User: The target is a glutaredoxin family protein from Actinomycetota, and its site mixes exposed hydrophobic side chains with acidic ones. How can a nanobody cover the greasy patch while satisfying the charges around it?

Target sequence: MRDIVLFGKPGCHLCDEARAALDEAGVERREVDITLDPRLFREYGERIPVLSVDGEVVLELMWDAEDLRTRLGSLEA

Starting nanobody: QWQLVESGGGLVQAGGSLRLSCTASGFTDRAIYMGWYRQTAGNEREWVALIHRTGKAFYADSVKGRFTISRDNAKNTVYLQMNSLKPEDTAVYYCTANVFLPGTFETKTYWGQGTPVTVSS

Predicted starting complex, target first:
Amino acid sequence: MRDIVLFGKPGCHLCDEARAALDEAGVERREVDITLDPRLFREYGERIPVLSVDGEVVLELMWDAEDLRTRLGSLEA
Amino acid sequence: QWQLVESGGGLVQAGGSLRLSCTASGFTDRAIYMGWYRQTAGNEREWVALIHRTGKAFYADSVKGRFTISRDNAKNTVYLQMNSLKPEDTAVYYCTANVFLPGTFETKTYWGQGTPVTVSS
């Protein structure tokens, strides 16, 4: 089982779109609010929404459900 | 290898227009988004406009209504039409592209060399 994490924050429009894309694709994930951890905010604050799979960033900033399907399909292949 | 080449910068009077171009060469068929950031002396780069591979665009509030981003997928080129320019738009403008690397987990962001834009009052 892969560890899928969405890094984002409240009030982030692109993060809302990323969440919707994940829901549409039926992708279970952990969601992390980077504003609660200064180290995460420093790392990802200019890059959210960040989707990581097993600790690797696979999508960042601006992406949609088709991008998600393509990346997750490539990783399974 | 991967290259982003900007052009179109220069000196223009306030109220004028410029059109920036950025052509991607190399492995670019999987760019998720492309766009423009800008940087003034002593400050961090700030995003200006981004355009997704589907054509959906997102703009910084400071340029909304004045700048238009577009892309020509056949030429692997992104454009920034800058109208109603103000002295505060003076900056070095950097093209960027976010791509995934097939066969790996890696996503990578590439940057151009920058093209200076000066808007005189």

Reply: We can compare mutants with the best design so far, called the reference. All structures and outcomes here are computed, with each mutation's effect inferred from a predicted interface rather than measured. Numbering is sequential along each chain, not an antibody scheme, and residues belong to the nanobody unless assigned to the target.

User: What do I32D, Y33R and T107V do together?

Reply: Predicted affinity is lower, so the start remains the reference. There, Y33 in CDR1 rests on target L61 and M62, while I32 and T107 only graze the surface. The mutant has no reliable modelled placement. New charges beside a hydrophobic patch may be costly, but no mutation is isolated.

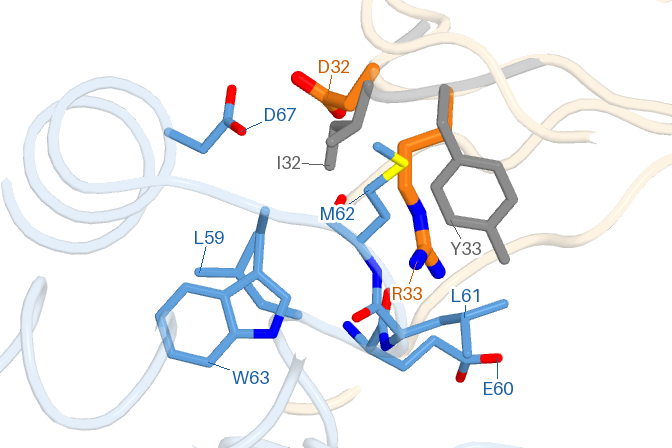
Y33R and I32D are laid onto the reference pose near target L59, L61 and M62, with old side chains gray, new ones orange and target residues blue. In every panel, a dashed line is a polar contact in that particular model; the text follows the consensus of the predictions, so the two can differ.

User: What about H52T, F58R, F105I and E106R?

Reply: This is a predicted gain, and the mutant becomes the reference. In CDR2, T52 hydrogen-bonds to target D64, where histidine reached target D67. R58 keeps the contact with target L14 and adds target M62 and a salt bridge to target E17. In CDR3, I105 trades target R2 and E56 for V58, and R106 pairs with target E56. Better charge matching is plausible, though credit belongs to the set.

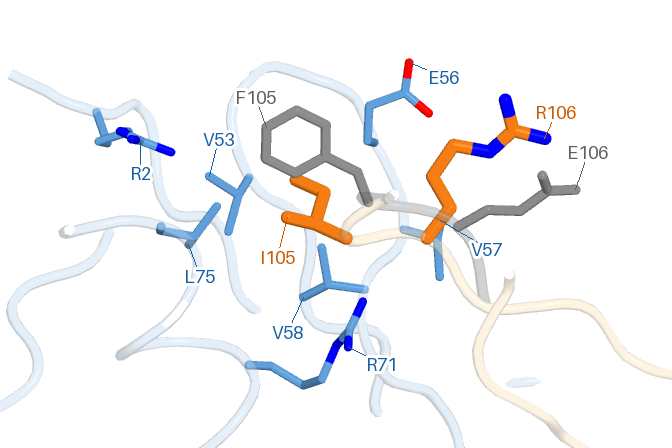
F105I and E106R are shown near target E56, V58, R71 and L75.

User: And R106M alone?

Reply: It is predicted to be tolerated, with about the same affinity, and the reference keeps R106. Methionine loses the salt bridge but still lies against target E56, suggesting that this charge pair is dispensable.

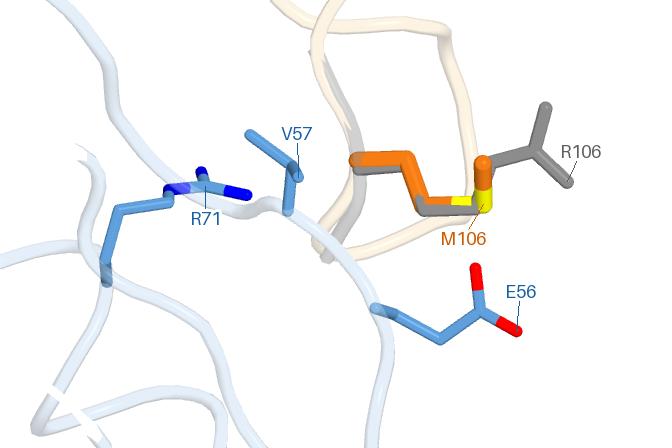
R106M is shown beside target E56, V57 and R71.

User: How does A57T fare?

Reply: Predicted affinity increases greatly, and T57 is carried forward. Alanine at this CDR2 position has no lasting contact, and threonine merely brushes target M62, which hardly explains the result. Elsewhere, framework Y37 gains contact with target L61 and a hydrogen bond to the target E46 backbone, while W47 meets target L14. The effect may be indirect, through how the nanobody sits.

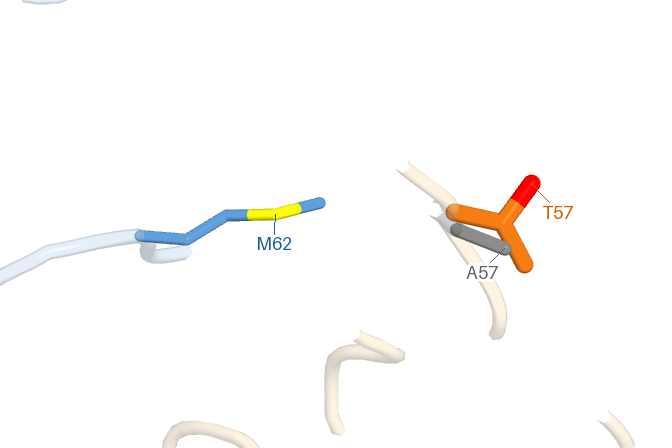
A57T is shown near target M62.

User: What follows from L50M, T54Y, T57M and R106E?

Reply: A large predicted loss follows, leaving the reference unchanged. In the reference, L50 covers target L61 and M62, T54 hydrogen-bonds to target D64, and R106 lies against target E56. The mutant cannot be placed with confidence. Glutamate may repel that acid, but disturbing CDR2, including T57, could matter as much.

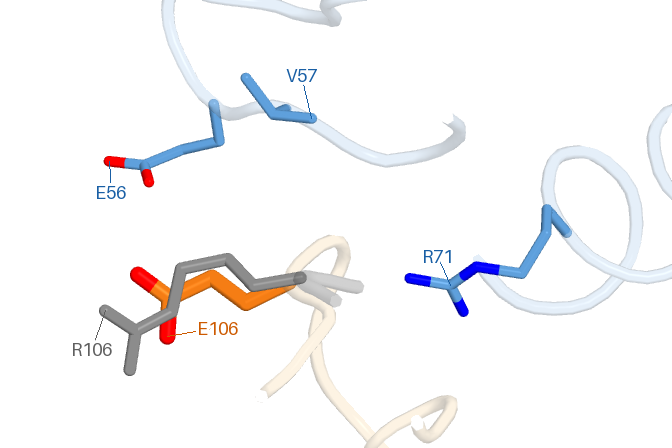
R106E is shown with target E56, V57 and R71.

User: And T52G, R58T, N98D and I105V?

Reply: These are predicted to be severely damaging and are dropped. They remove the side chains that bond to target D64 and E17, shorten the one on target V58, and put an acid near target E60. Any could contribute, and there is no dependable model of the new contacts.

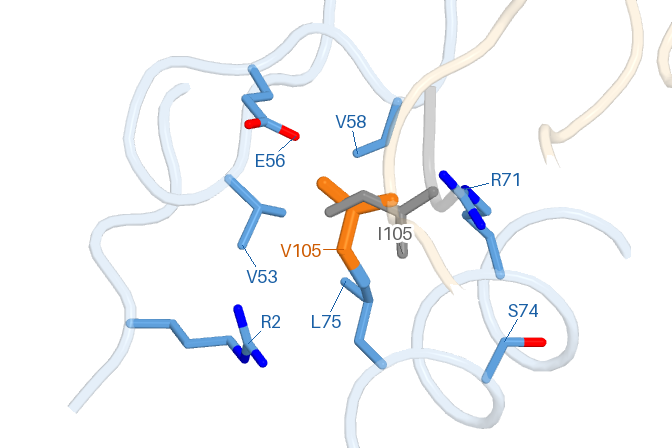
I105V is shown among target V53, V58, R71 and L75.

User: What does R53Y do?

Reply: Predicted affinity decreases sharply, so R53 stays. Tyrosine preserves this CDR2 residue's backbone hydrogen bond to target D64 but loses its salt bridge to target D67. Although R30 takes up that acid, Y37 loses its contacts and W47 leaves target L14. A positive charge elsewhere apparently cannot substitute.

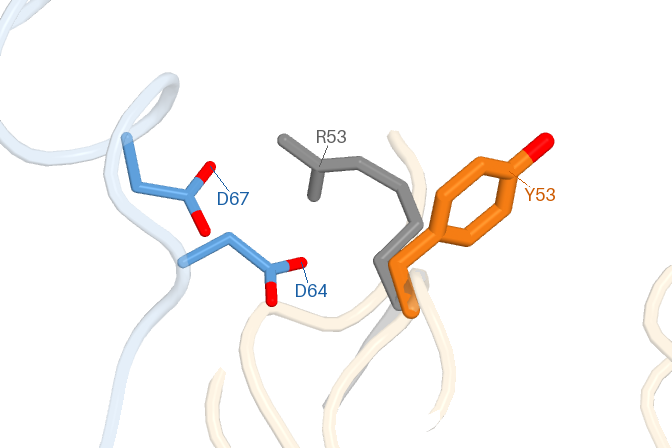
R53Y is shown beside target D64 and D67.

User: How about K56R, R58H, F100M and R106Y?

Reply: Predicted affinity is much lower, and the reference stands. R56 gains salt bridges to target E17 and D64, but H58 only touches target E17, without arginine's charge pairing. M100 keeps target R71 while losing target L59 and D67, and Y106 stays against target E56. Extra salt bridges do not guarantee a better design.

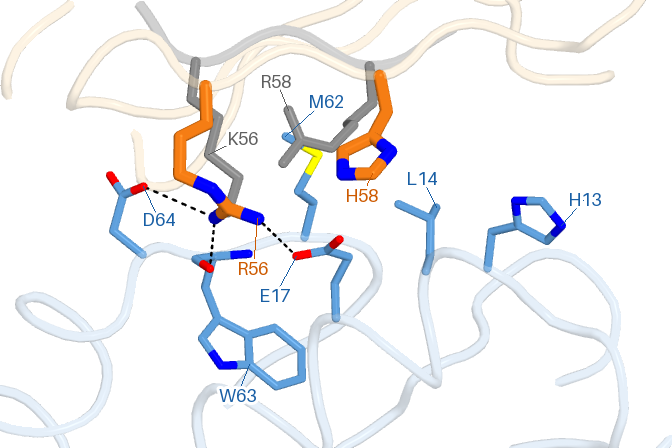
R58H and K56R are shown near target L14, E17, M62 and D64.

User: What happens with Y33H?

Reply: It is predicted to be damaging, so Y33 remains. Histidine keeps target L61 and adds target M62 and a hydrogen bond to the target E60 backbone, while W47 loses target L61. The contacts give no clear explanation, though the larger tyrosine ring may cover this patch better.

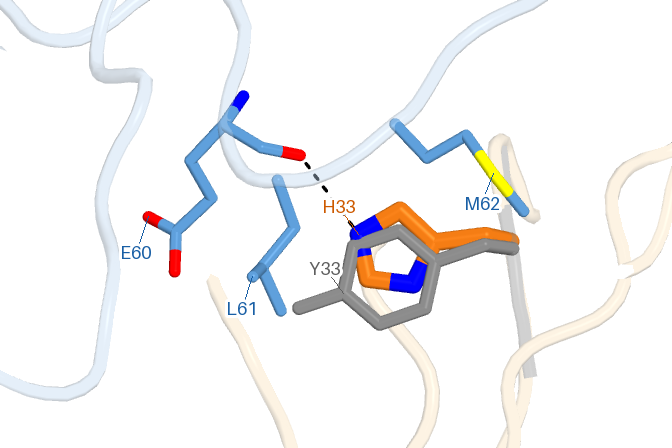
Y33H is shown against target E60, L61 and M62.

User: And R58K?

Reply: The predicted loss is large, and R58 is retained. Lysine still pairs with target E17 and touches target M62, but leaves target L14. Nearby, T52 loses packing against target D64, and K56 its hydrogen bond to the target W63 backbone. Charge alone seems insufficient: arginine's longer reach and flat guanidinium group may let it pack and pair at once.

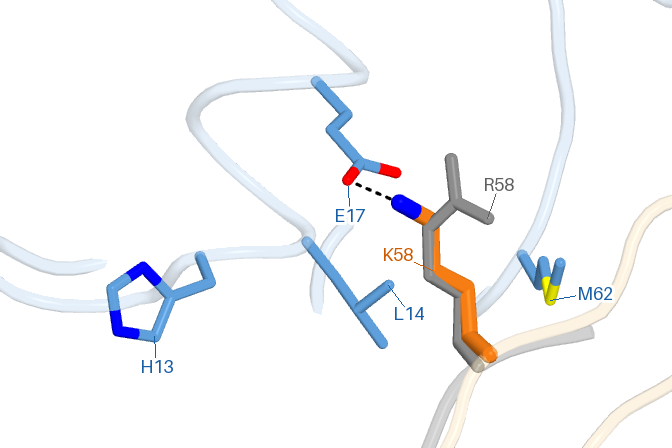
R58K is shown with target H13, L14, E17 and M62.

User: What is the effect of F100G?

Reply: It is predicted to be advantageous and enters the reference. Phenylalanine in CDR3 lies against target L59, D67 and R71, whereas glycine only skims the last. R106, however, gains a backbone hydrogen bond to target R71. Removing the ring may let the loop settle more comfortably.

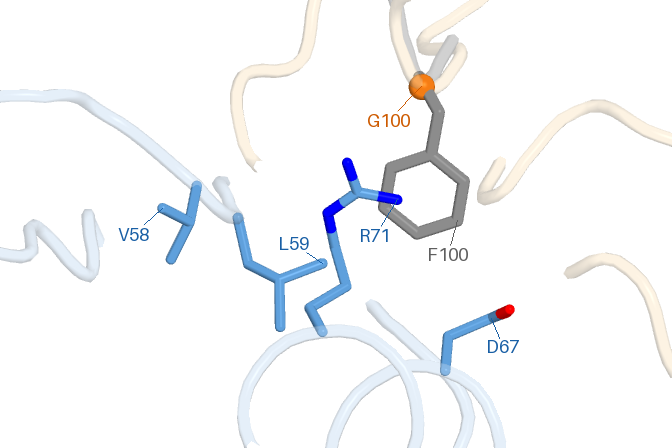
F100G is shown near target V58, L59, D67 and R71.

User: How do A31I, R58Y, I105L and K108G compare?

Reply: Predicted affinity decreases, and none is kept. Positions 31 and 108 make no stable contact before or after, and L105 exchanges packing on target V53 for target R71. Y58 still covers target L14 and M62 but cannot form the salt bridge to target E17, a plausible cost. Y37 also loses its contacts.

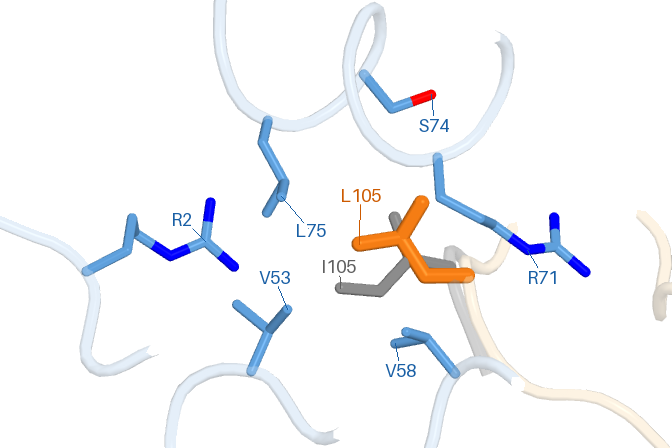
I105L is shown among target V53, V58, R71 and L75.

User: What about R58Y and I105L with T107R?

Reply: This combination is predicted to be strongly damaging, so the reference holds. There, T107 in CDR3 sits on target V58 and pairs backbone to backbone with target V57. No trustworthy pose emerges for the mutant. Since the previous mutant accommodates Y58 and L105, arginine crowding the strand is a reasonable suspicion, though the two also differ at 31 and 108.

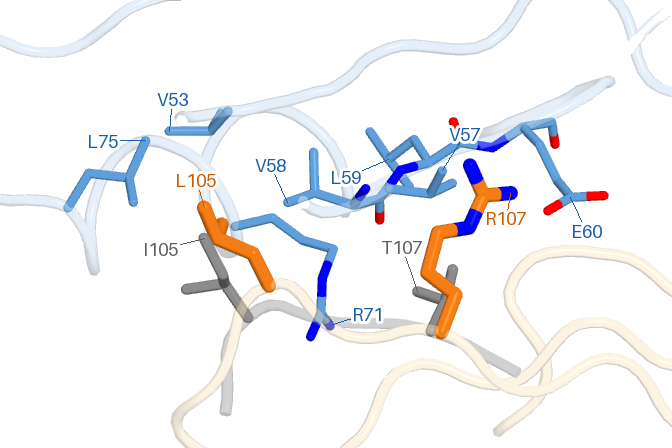
T107R and I105L are laid onto the reference pose near target V53, V57, V58 and L59.

User: And R58Q, I105L, R106K and K108E?

Reply: The result is a predicted loss, with no change of reference. Q58 keeps its packing but replaces the salt bridge to target E17 with a hydrogen bond. L105 again leaves target V53, K106 pairs with target E56 but loses the backbone bond to target R71, and E108 stays clear of the target. The lost charge at 58 may contribute.

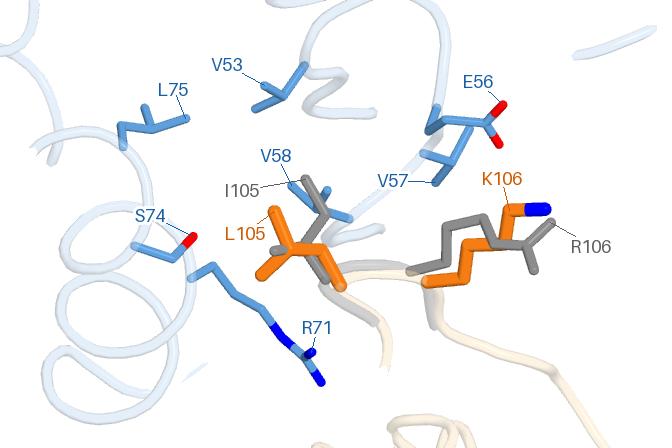
I105L and R106K are shown near target V53, E56, V58 and R71.

User: What does T52Y do?

Reply: Predicted affinity is far lower, and T52 stays. Threonine nestles against target M62, W63 and D64, hydrogen-bonding to the last. The mutant's placement is too uncertain to read, but tyrosine may be too long for this space.

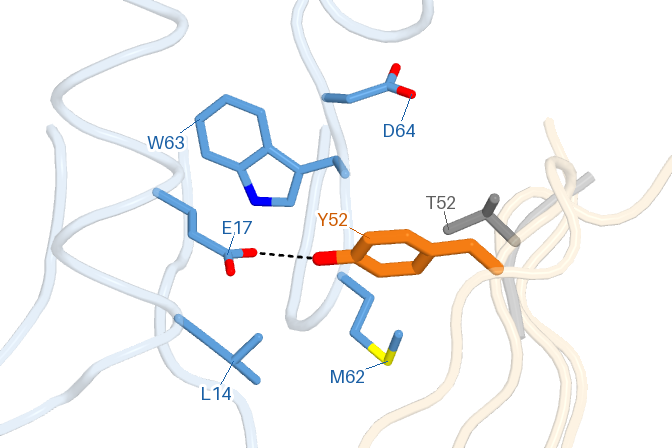
T52Y is shown beside target M62, W63 and D64.

User: And I105L by itself?

Reply: Predicted affinity is essentially unchanged, and the reference keeps I105. Leucine swaps target V53 for L75 while retaining target V58 and the backbone bond to target R71. Either aliphatic shape seems to fit, so the earlier losses involving I105L probably stem from the accompanying mutations.

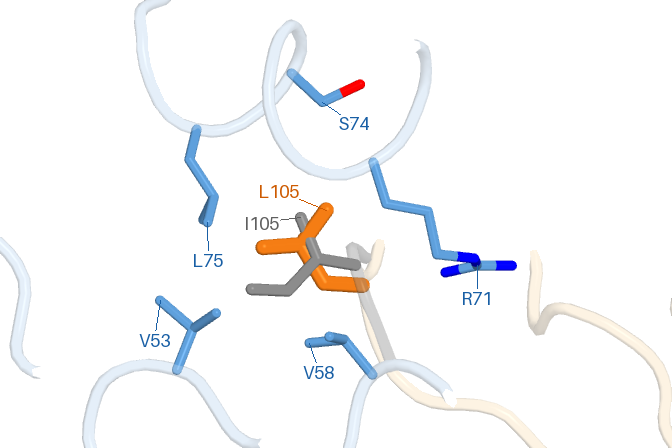
I105L is shown with target V53, V58, R71, S74 and L75.

User: How do T52H, L101I and R106K fare?

Reply: Predicted affinity is higher, and all three enter the reference. H52, the starting residue, keeps target M62 and D64, leaves target W63, and moves the hydrogen bond to target D67, so a ring smaller than tyrosine's can fit. I101, like leucine, only grazes target R71, and K106 preserves arginine's contacts. Elsewhere, R53 gains a salt bridge to target D64. No single mutation can be credited.

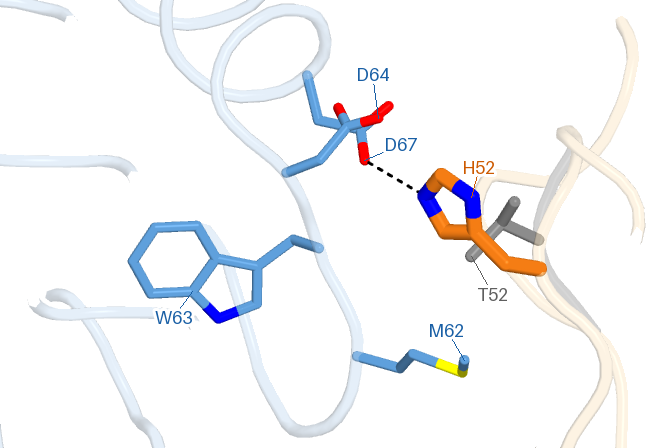
T52H is shown near target M62, W63, D64 and D67.

User: What about I51V, R53K, R58F and G100L?

Reply: They bring a large predicted loss and are not kept. K53 pairs with target D67 but no longer D64, and F58 keeps its packing without the salt bridge to target E17. V51 still just brushes target M62, while L100 presses more closely on target R71. Weaker pairing with the acids is a likely contributor.

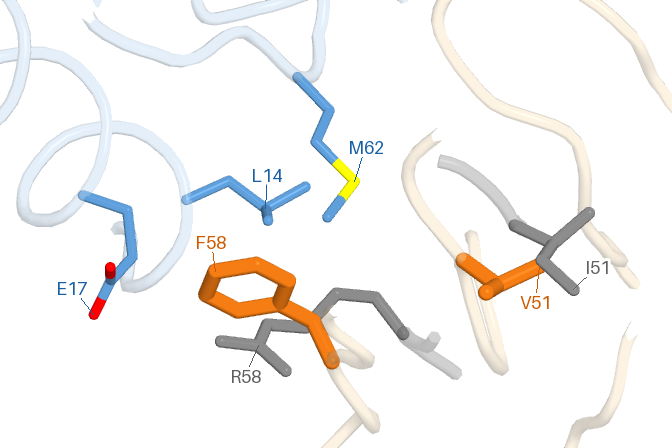
R58F and I51V are shown with target L14, E17 and M62.

User: Which design is best overall?

Reply: It is the reference carrying A57T, F58R, F100G, L101I, F105I and E106K relative to the start. Its interface is confidently modelled, and its predicted affinity is far higher than the start's.

Final sequence: QWQLVESGGGLVQAGGSLRLSCTASGFTDRAIYMGWYRQTAGNEREWVALIHRTGKTRYADSVKGRFTISRDNAKNTVYLQMNSLKPEDTAVYYCTANVGIPGTIKTKTYWGQGTPVTVSS

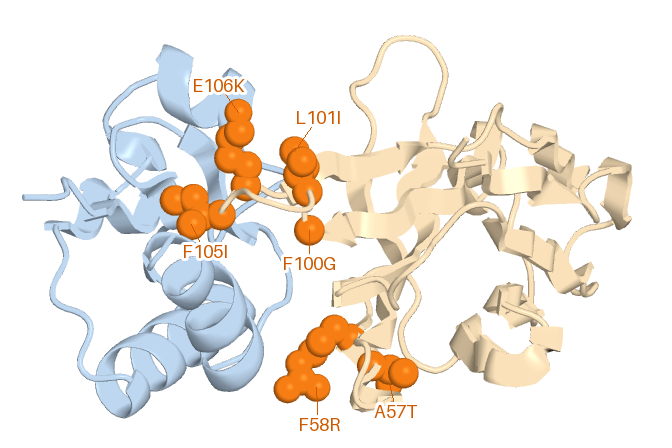
The whole complex shows the target in pale blue and the nanobody in pale orange, with side chains that differ from the start as orange spheres.

User: What does this target want from a binder?

Reply: The predictions favor a hydrophobic center bordered by positive charge. Y33, Y37, W47 and L50 together cover target L61 and M62. Arginine is favored at 53, facing target D64 and D67, and at 58, where it spans target L14 and E17 and even lysine falls well short. Position 52 suits a modest hydrogen-bonding residue, histidine or threonine, and threonine is strongly favored over alanine at 57 despite little contact.

In CDR3, the predictions favor glycine over phenylalanine at 100 and accept isoleucine or leucine at 105, against target V58. Position 106 takes a long side chain beside target E56, with positive charge optional. They argue against replacing either CDR2 arginine, against tyrosine at 52 and against histidine at 33. Less certainly, since these come only in combinations, they disfavor charges at 32 and 33, an acid at 106 and a bulky residue at 107.